The target is prefoldin subunit 5: MAQPVPAGELPLPQLELLKGQLDQEVEFLSSSIAQLKVVQTKYVEAKDCLNVLNKSNEGKDLLVPLTSSMYVPGKLSDVERVLIDIGTGYYVEKSADDARDFFKRKIDFLTKQMEKIQPALQEKHAMKQAVVEVMSQKIQQLTALGAAQGATTKA

The starting design is a 79-residue minibinder: ELIRVMIRDGPDVLAMALMDEDEGYLVFVLVGGKLYFFERSADVARAIFEGVEDEEERREVARNIAREAIREARRAANQ

A model of the two together, with the target as the first chain:
């Protein structure tokens, strides 16, 4: 088993490899959070749409869109029952209350997932910055050594 | 409760499985610089975990799901 060593003791090529791995992990975690936000936004919008269709609107006359340019007169005759895409290509009929609970649970689940990933992202980012700092110090040492060697040969 | 595993398959492939028996599971795969995303229903998650009560066994199930997702993402990347 390899022993852990301080980053300052690693040669520059190994630091470059480590930085590359941390860059990839940061990108992966960041992209995963972004994708979770996209999915969550879709559930938030569905929940907001459902909230507009509340019991106080049941039975009111309105224009129901069939296409982008065609509407029919209709009523909100069953705002208590909706069809939900459960992600399998099937729709399930639910009461309005069950639909609200479904969307709330999905939104909460996605929030919890992002909360689990966020600390890991912060940790990987901090580790990357530390590696970059050590690499910078090592480059400065090598440059100073090169400058010192050049100065002595000039003399 | 939530199970989170992250695995690396060689120098350029990462996968992460986030699993909840009651809500389903999500798997992310980074391969070829692209992010692949897989979602499965709670029914599938419950079937996979049926009879698996040990925490380490449940984590190994999640790792196997991540490995399968890597194979699926590689096939998609080659199309």
């Amino acid at each position: 088993m390899a022993q852990p060593v301080p980053a300052g003791e690693l040669p520059l090529p190994q630091l470059e490899l480590l930085k590359g791995q941390l860059d990839q992990e940061v990108e992966f975690l960041s992209s995963s959070i972004a994708q979770l936000k996209v999915v969550q936004t879709k559930y938030v919008e569905a929940k907001d749409c459902l909230n507009v269709l509340n019991k106080s609107n049941e039975g009111k006359d309105l224009l129901v869109p069939l296409t982008s340019s065609m509407y029919v007169p209709g009523k909100l005759s069953d705002v208590e029952r909706v069809l939900i895409d459960i992600g399998t290509g099937y729709y399930v009929e639910k009461s309005a209350d069950d639909a609200r609970d479904f969307f709330k649970r999905k939104i909460d689940f996605l929030t919890k997932q992002m909360e689990k990933i966020q600390p890991a992202l912060q940790e990987k980012h901090a580790m990357k910055q530390a590696v970059v700092e050590v690499m910078s110090q090592k480059i400065q040492q090598l440059t100073a050594l090169g400058a010192a060697q050049g100065a002595t040969t000039k003399a | 409760e939530l199970i989170r595993v992250m695995i690396r398959d060689g120098p350029d492939v990462l996968a992460m499985a986030l699993m909840d028996e009651d809500e389903g599971y999500l798997v992310f795969v980074l391969v070829g610089g692209k992010l692949y995303f897989f979602e499965r229903s709670a029914d599938v998650a419950r079937a996979i975990f049926e009879g698996v009560e040990d925490e380490e066994e449940r984590r190994e199930v999640a790792r196997n799901i991540a490995r399968e997702a890597i194979r699926e993402a590689r096939r998609a990347a080659n199309q």

The site lies along helical stretches of the target, roughly Q21 to L36 and K106 to E123, where hydrophobic residues such as F28, L29 and I117 sit among charged and polar ones. The binder lays a four-stranded sheet against them. All structures and binding outcomes here are computed, with no experiment behind them. Each round makes one substitution in the parent, the best design so far.

Does L18W improve, impair or maintain predicted binding? It impairs it severely. On the binder's second strand, L18 rests against target Q113 and I117. With tryptophan there is no reliable bound pose, perhaps because its fused rings need more room than this spot offers.

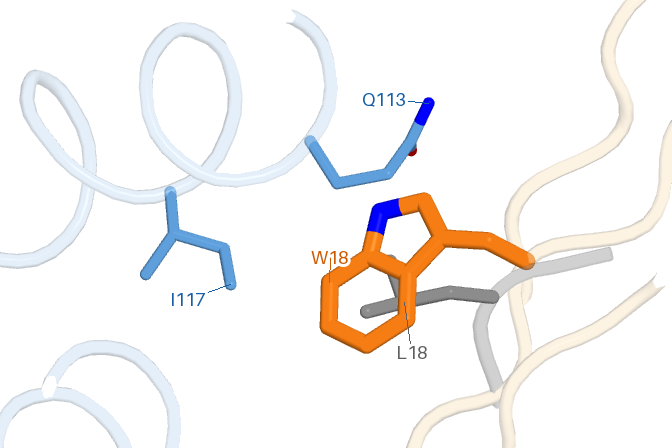
L18W beside target Q113 and I117, with the old side chain gray, the new one orange and target residues blue. These views use one predicted model apiece and draw its polar contacts as dashes; only those that persist from model to model count as bonds in the text.

Would F49L help or hurt the modelled interaction? Neither, really, and the parent stays. Position 49, in the binder's first helix, has no lasting contact with the target as either residue. Elsewhere, binder E39 gains a hydrogen bond to target Y43, with no evident benefit.

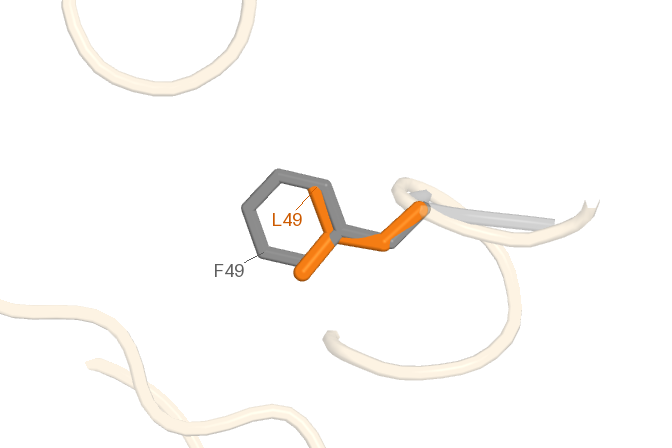
F49L, with the old binder overlaid on the new pose and no target residue near enough to draw.

How would E23K change engagement with the target? It is predicted to weaken it greatly. Binder E23 lies in a loop against target F109, and the lysine variant cannot be placed with confidence. Target R105 and K106 are nearby, so a positive charge may be repelled.

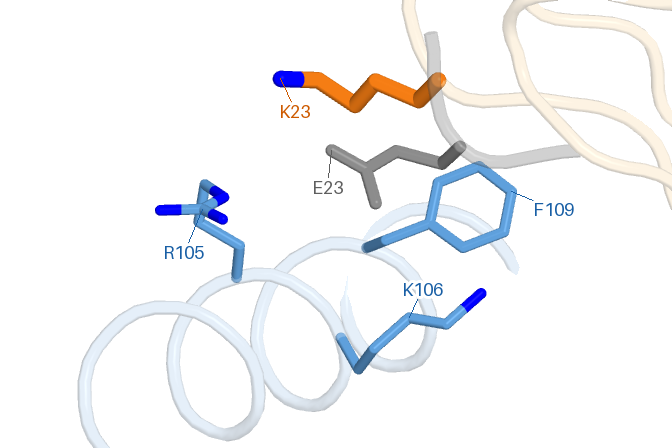
E23K with target R105, K106 and F109.

Is M16V expected to improve, impair or maintain binding? Impair it, by a wide margin. From the binder's second strand, M16 reaches target F28, L29 and I117. Valine yields no convincing complex, plausibly because it is too short to span that hydrophobic patch.

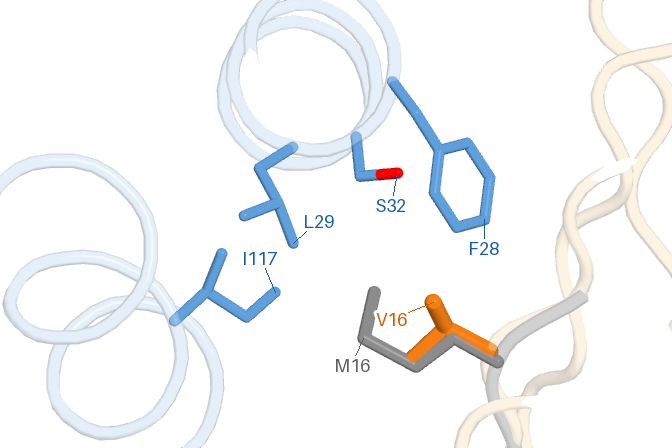
M16V overlaid on the parent's pose, with target F28, L29, S32 and I117.

Would R8E help or hurt the predicted interaction? Hurt. On the binder's first strand, R8 hydrogen-bonds to target Q24 and forms a salt bridge with target E25. Glutamate would put like charges together, which may be why the pose becomes uncertain.

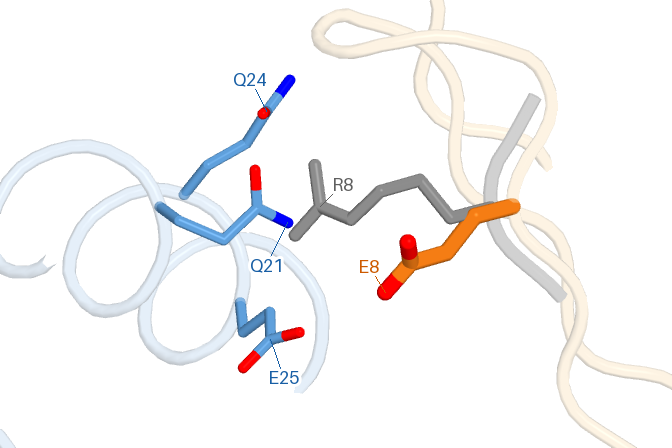
R8E with target Q21, Q24 and E25.

What does F37I do to modelled engagement? It strengthens it, and the variant becomes the parent. On the binder's fourth strand, F37 touches target Q35 and V39, while isoleucine keeps only Q35. Binder E23 gains a salt bridge to target K112 and binder F28 reaches target I117, though binder L35 leaves target S31. The smaller side chain may let the sheet settle more favorably.

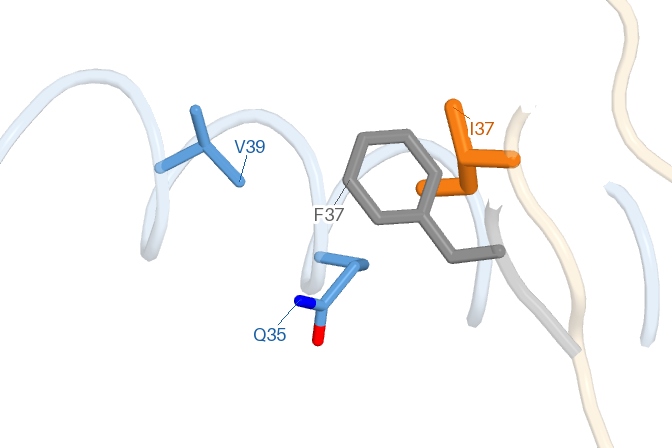
F37I with target Q35 and V39.

Does L30R improve, impair or maintain computed binding? It improves it greatly and is carried forward. On the binder's third strand, L30 leans on target F28. Arginine preserves that contact and adds a hydrogen bond to target S31. Its long stem can cover a ring while its tip finds a polar partner, which seems to suit this spot.

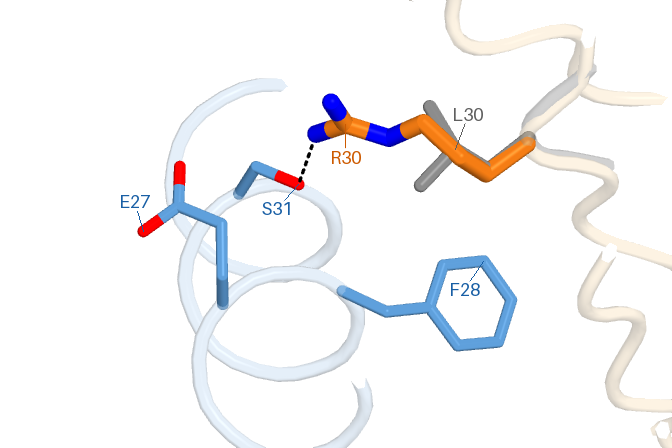
L30R with target E27, F28 and S31.

Would R4E help or hurt? It hurts the predicted interaction. In the parent, R4 on the binder's first strand hydrogen-bonds to the backbone of target K116 and touches A120. Glutamate, shorter and unable to donate that bond, only grazes them. Binder D20 and E23 also lose their salt bridges to target K116.

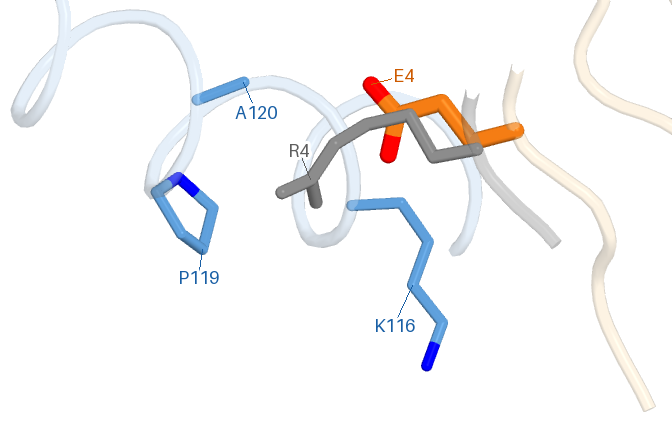
R4E with target K116, P119 and A120.

How would F28L in the binder change engagement? It is expected to weaken it. This third-strand phenylalanine meets target F28, S32, L36 and I117, and leucine keeps all but I117. Polar links go too, including binder R30's bond to target S31. The ring's reach across both helices may steady the wider interface.

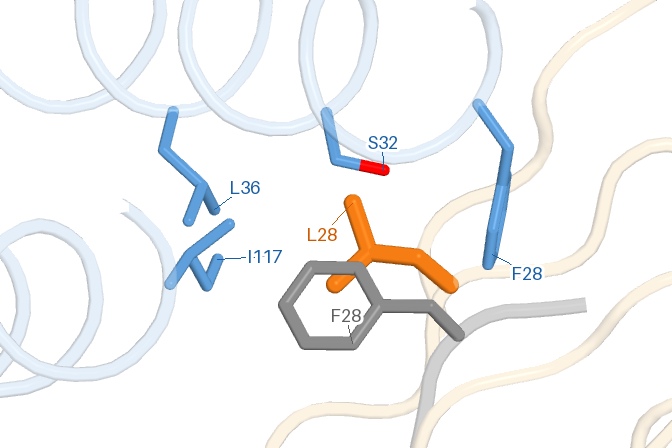
Binder F28L with target F28, S32, L36 and I117.

Is predicted binding better, worse or the same with I37Y? Worse. Either residue touches target Q35, but with tyrosine, binder R4 and D20 lose their bonds to target K116, and binder E23 its salt bridge to target K112. New packing elsewhere does not compensate. Like the original phenylalanine, this ring may be too bulky for the sheet to sit well.

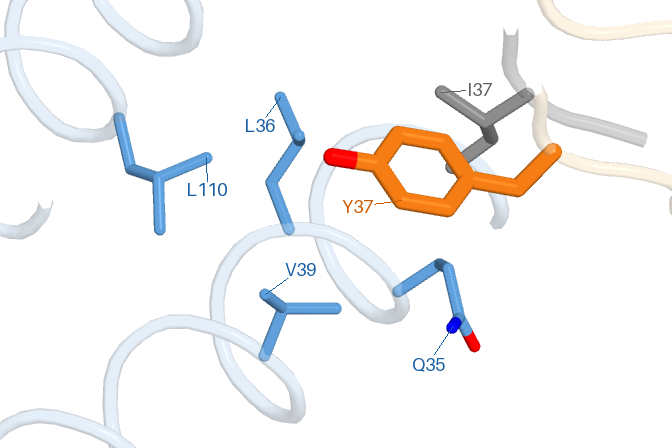
I37Y with target Q35, L36, V39 and L110.

Does A15M help or hurt the modelled interaction? It hurts badly. On the binder's second strand, alanine and methionine alike only brush target F28, so the contacts don't explain the result. Since neighboring binder L14 and M16 face the target, position 15 probably points inward, where methionine could crowd the binder's core.

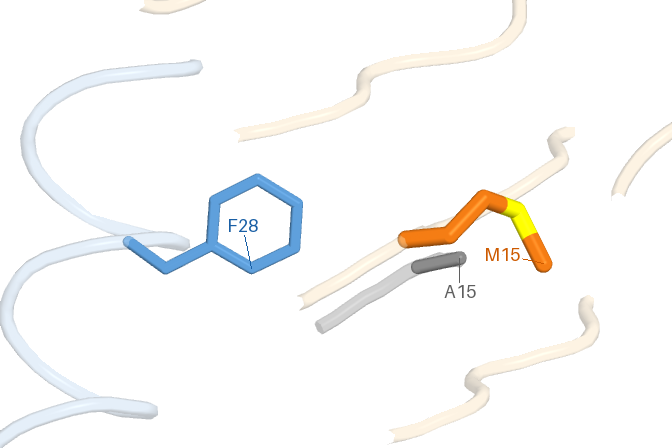
A15M with target F28.

How does E23Y alter predicted engagement? It weakens it sharply. In this parent, binder E23 lies against target F109 and K112 and forms salt bridges with K112 and K116. Tyrosine keeps the packing but loses the bridges, and binder R30's bond to target S31 also disappears. Together with E23K, this suggests that the loop needs its negative charge.

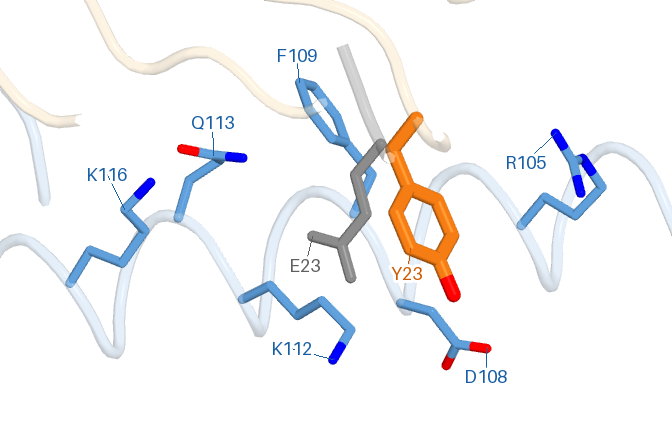
E23Y among target residues including F109, K112 and K116.

Is L18F expected to improve, impair or maintain binding? Improve it, so it joins the parent. Binder L18 by now touches just target I117, whereas phenylalanine also meets L29, K116 and A120. Binder R4 trades its contacts with target K116 and A120 for a salt bridge to E123, and binder L26 gains a backbone hydrogen bond to target Q113. A single ring apparently fills space that leucine leaves open and tryptophan overfills.

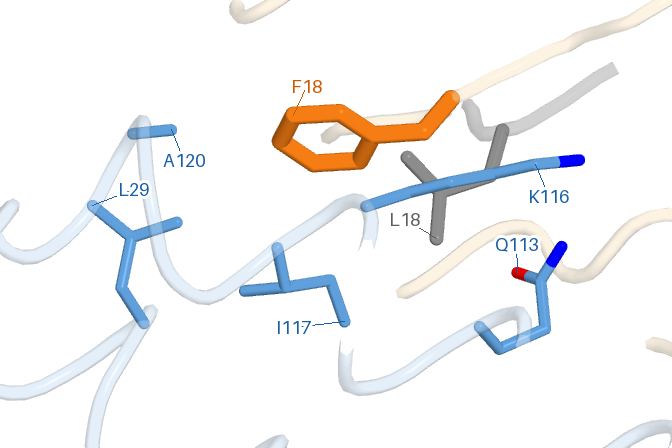
L18F with target L29, Q113, K116, I117 and A120.

Would binder F28L help or hurt with F18 now in the binder? It hurts the predicted interaction severely. The parent's F28 still spans target F28, S32, L36 and I117, and this time leucine leaves no dependable pose. The ring at binder position 18 seems unable to stand in for it.

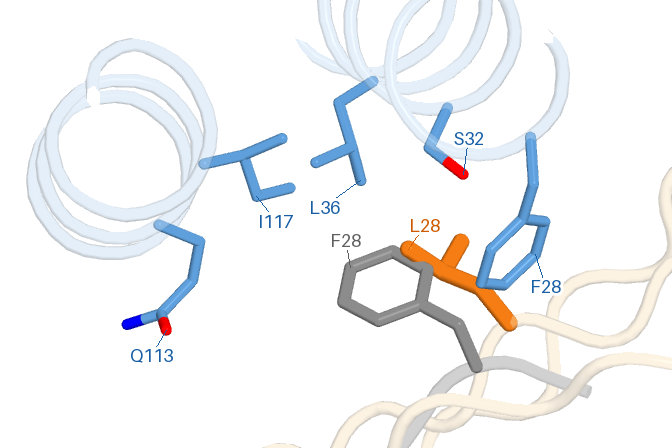
Binder F28L with target F28, S32, L36, Q113 and I117.

How would R30Q change computed engagement? It weakens it greatly. Binder R30 now has a salt bridge to target E27, besides its contact with F28 and hydrogen bond to S31. Glutamine retains only target F28, as leucine did. Polarity alone appears insufficient without arginine's reach and charge.

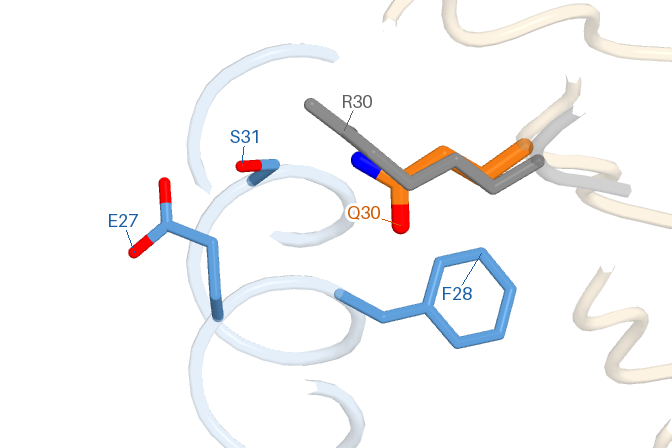
R30Q with target E27, F28 and S31.

Does E39M improve, impair or maintain modelled binding? It impairs it heavily. On the binder's fourth strand, E39 pairs with target K106 and rests against F109. Methionine could offer packing but no charge, and the lack of a credible bound pose suggests that the salt bridge matters.

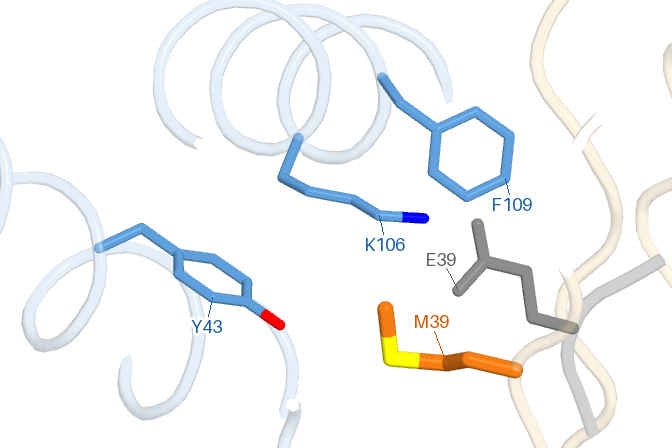
E39M with target Y43, K106 and F109.

Would M6K help or hurt the predicted interaction? Hurt, and by a lot. On the binder's first strand, M6 lies against target E25 and L29. Lysine might seem a partner for that glutamate, yet no trustworthy pose emerges. Burying a charge beside target L29 may cost more than any pairing returns.

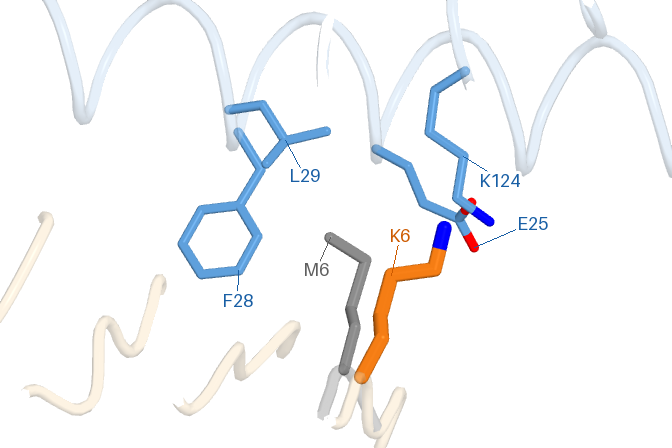
M6K overlaid on the parent's pose, with target E25, F28, L29 and K124.

The best design carries F37I, L30R and L18F, and its confidently predicted interface ranks far above the starting one: ELIRVMIRDGPDVLAMAFMDEDEGYLVFVRVGGKLYIFERSADVARAIFEGVEDEEERREVARNIAREAIREARRAANQ

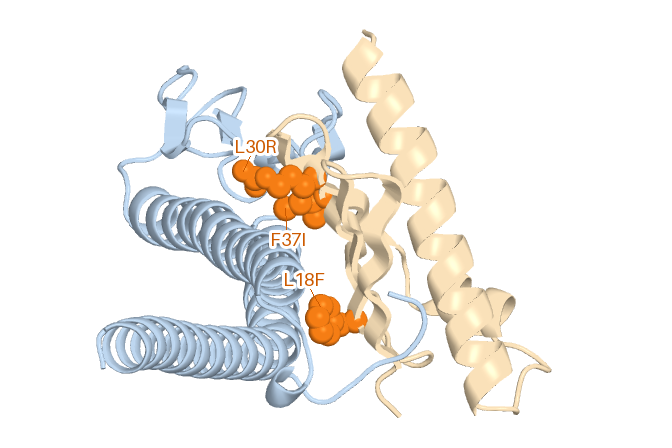
The final complex, with the target pale blue, the binder pale orange and the changed side chains as orange spheres.

For this target, the predictions favor a sheet with a hydrophobic center that reaches both helices. On the binder, that means phenylalanines at 18 and 28, with long nonpolar methionines at 6 and 16 beside target L29. Binder L14, L26 and L35 complete the surface, though no round tests them. Size matters in both directions: isoleucine fares better than phenylalanine or tyrosine at binder position 37, and alanine far better than methionine at 15.

Around that center, the predictions favor complementary charges. Binder arginines at 4, 8 and 30 face target E123, E25 and E27 respectively, while binder glutamates at 23 and 39 meet the target lysines K106, K112 and K116. They argue against reversing or removing those charges, putting lysine at binder position 6, shortening the side chains at 16 or 28, or enlarging 18 to tryptophan.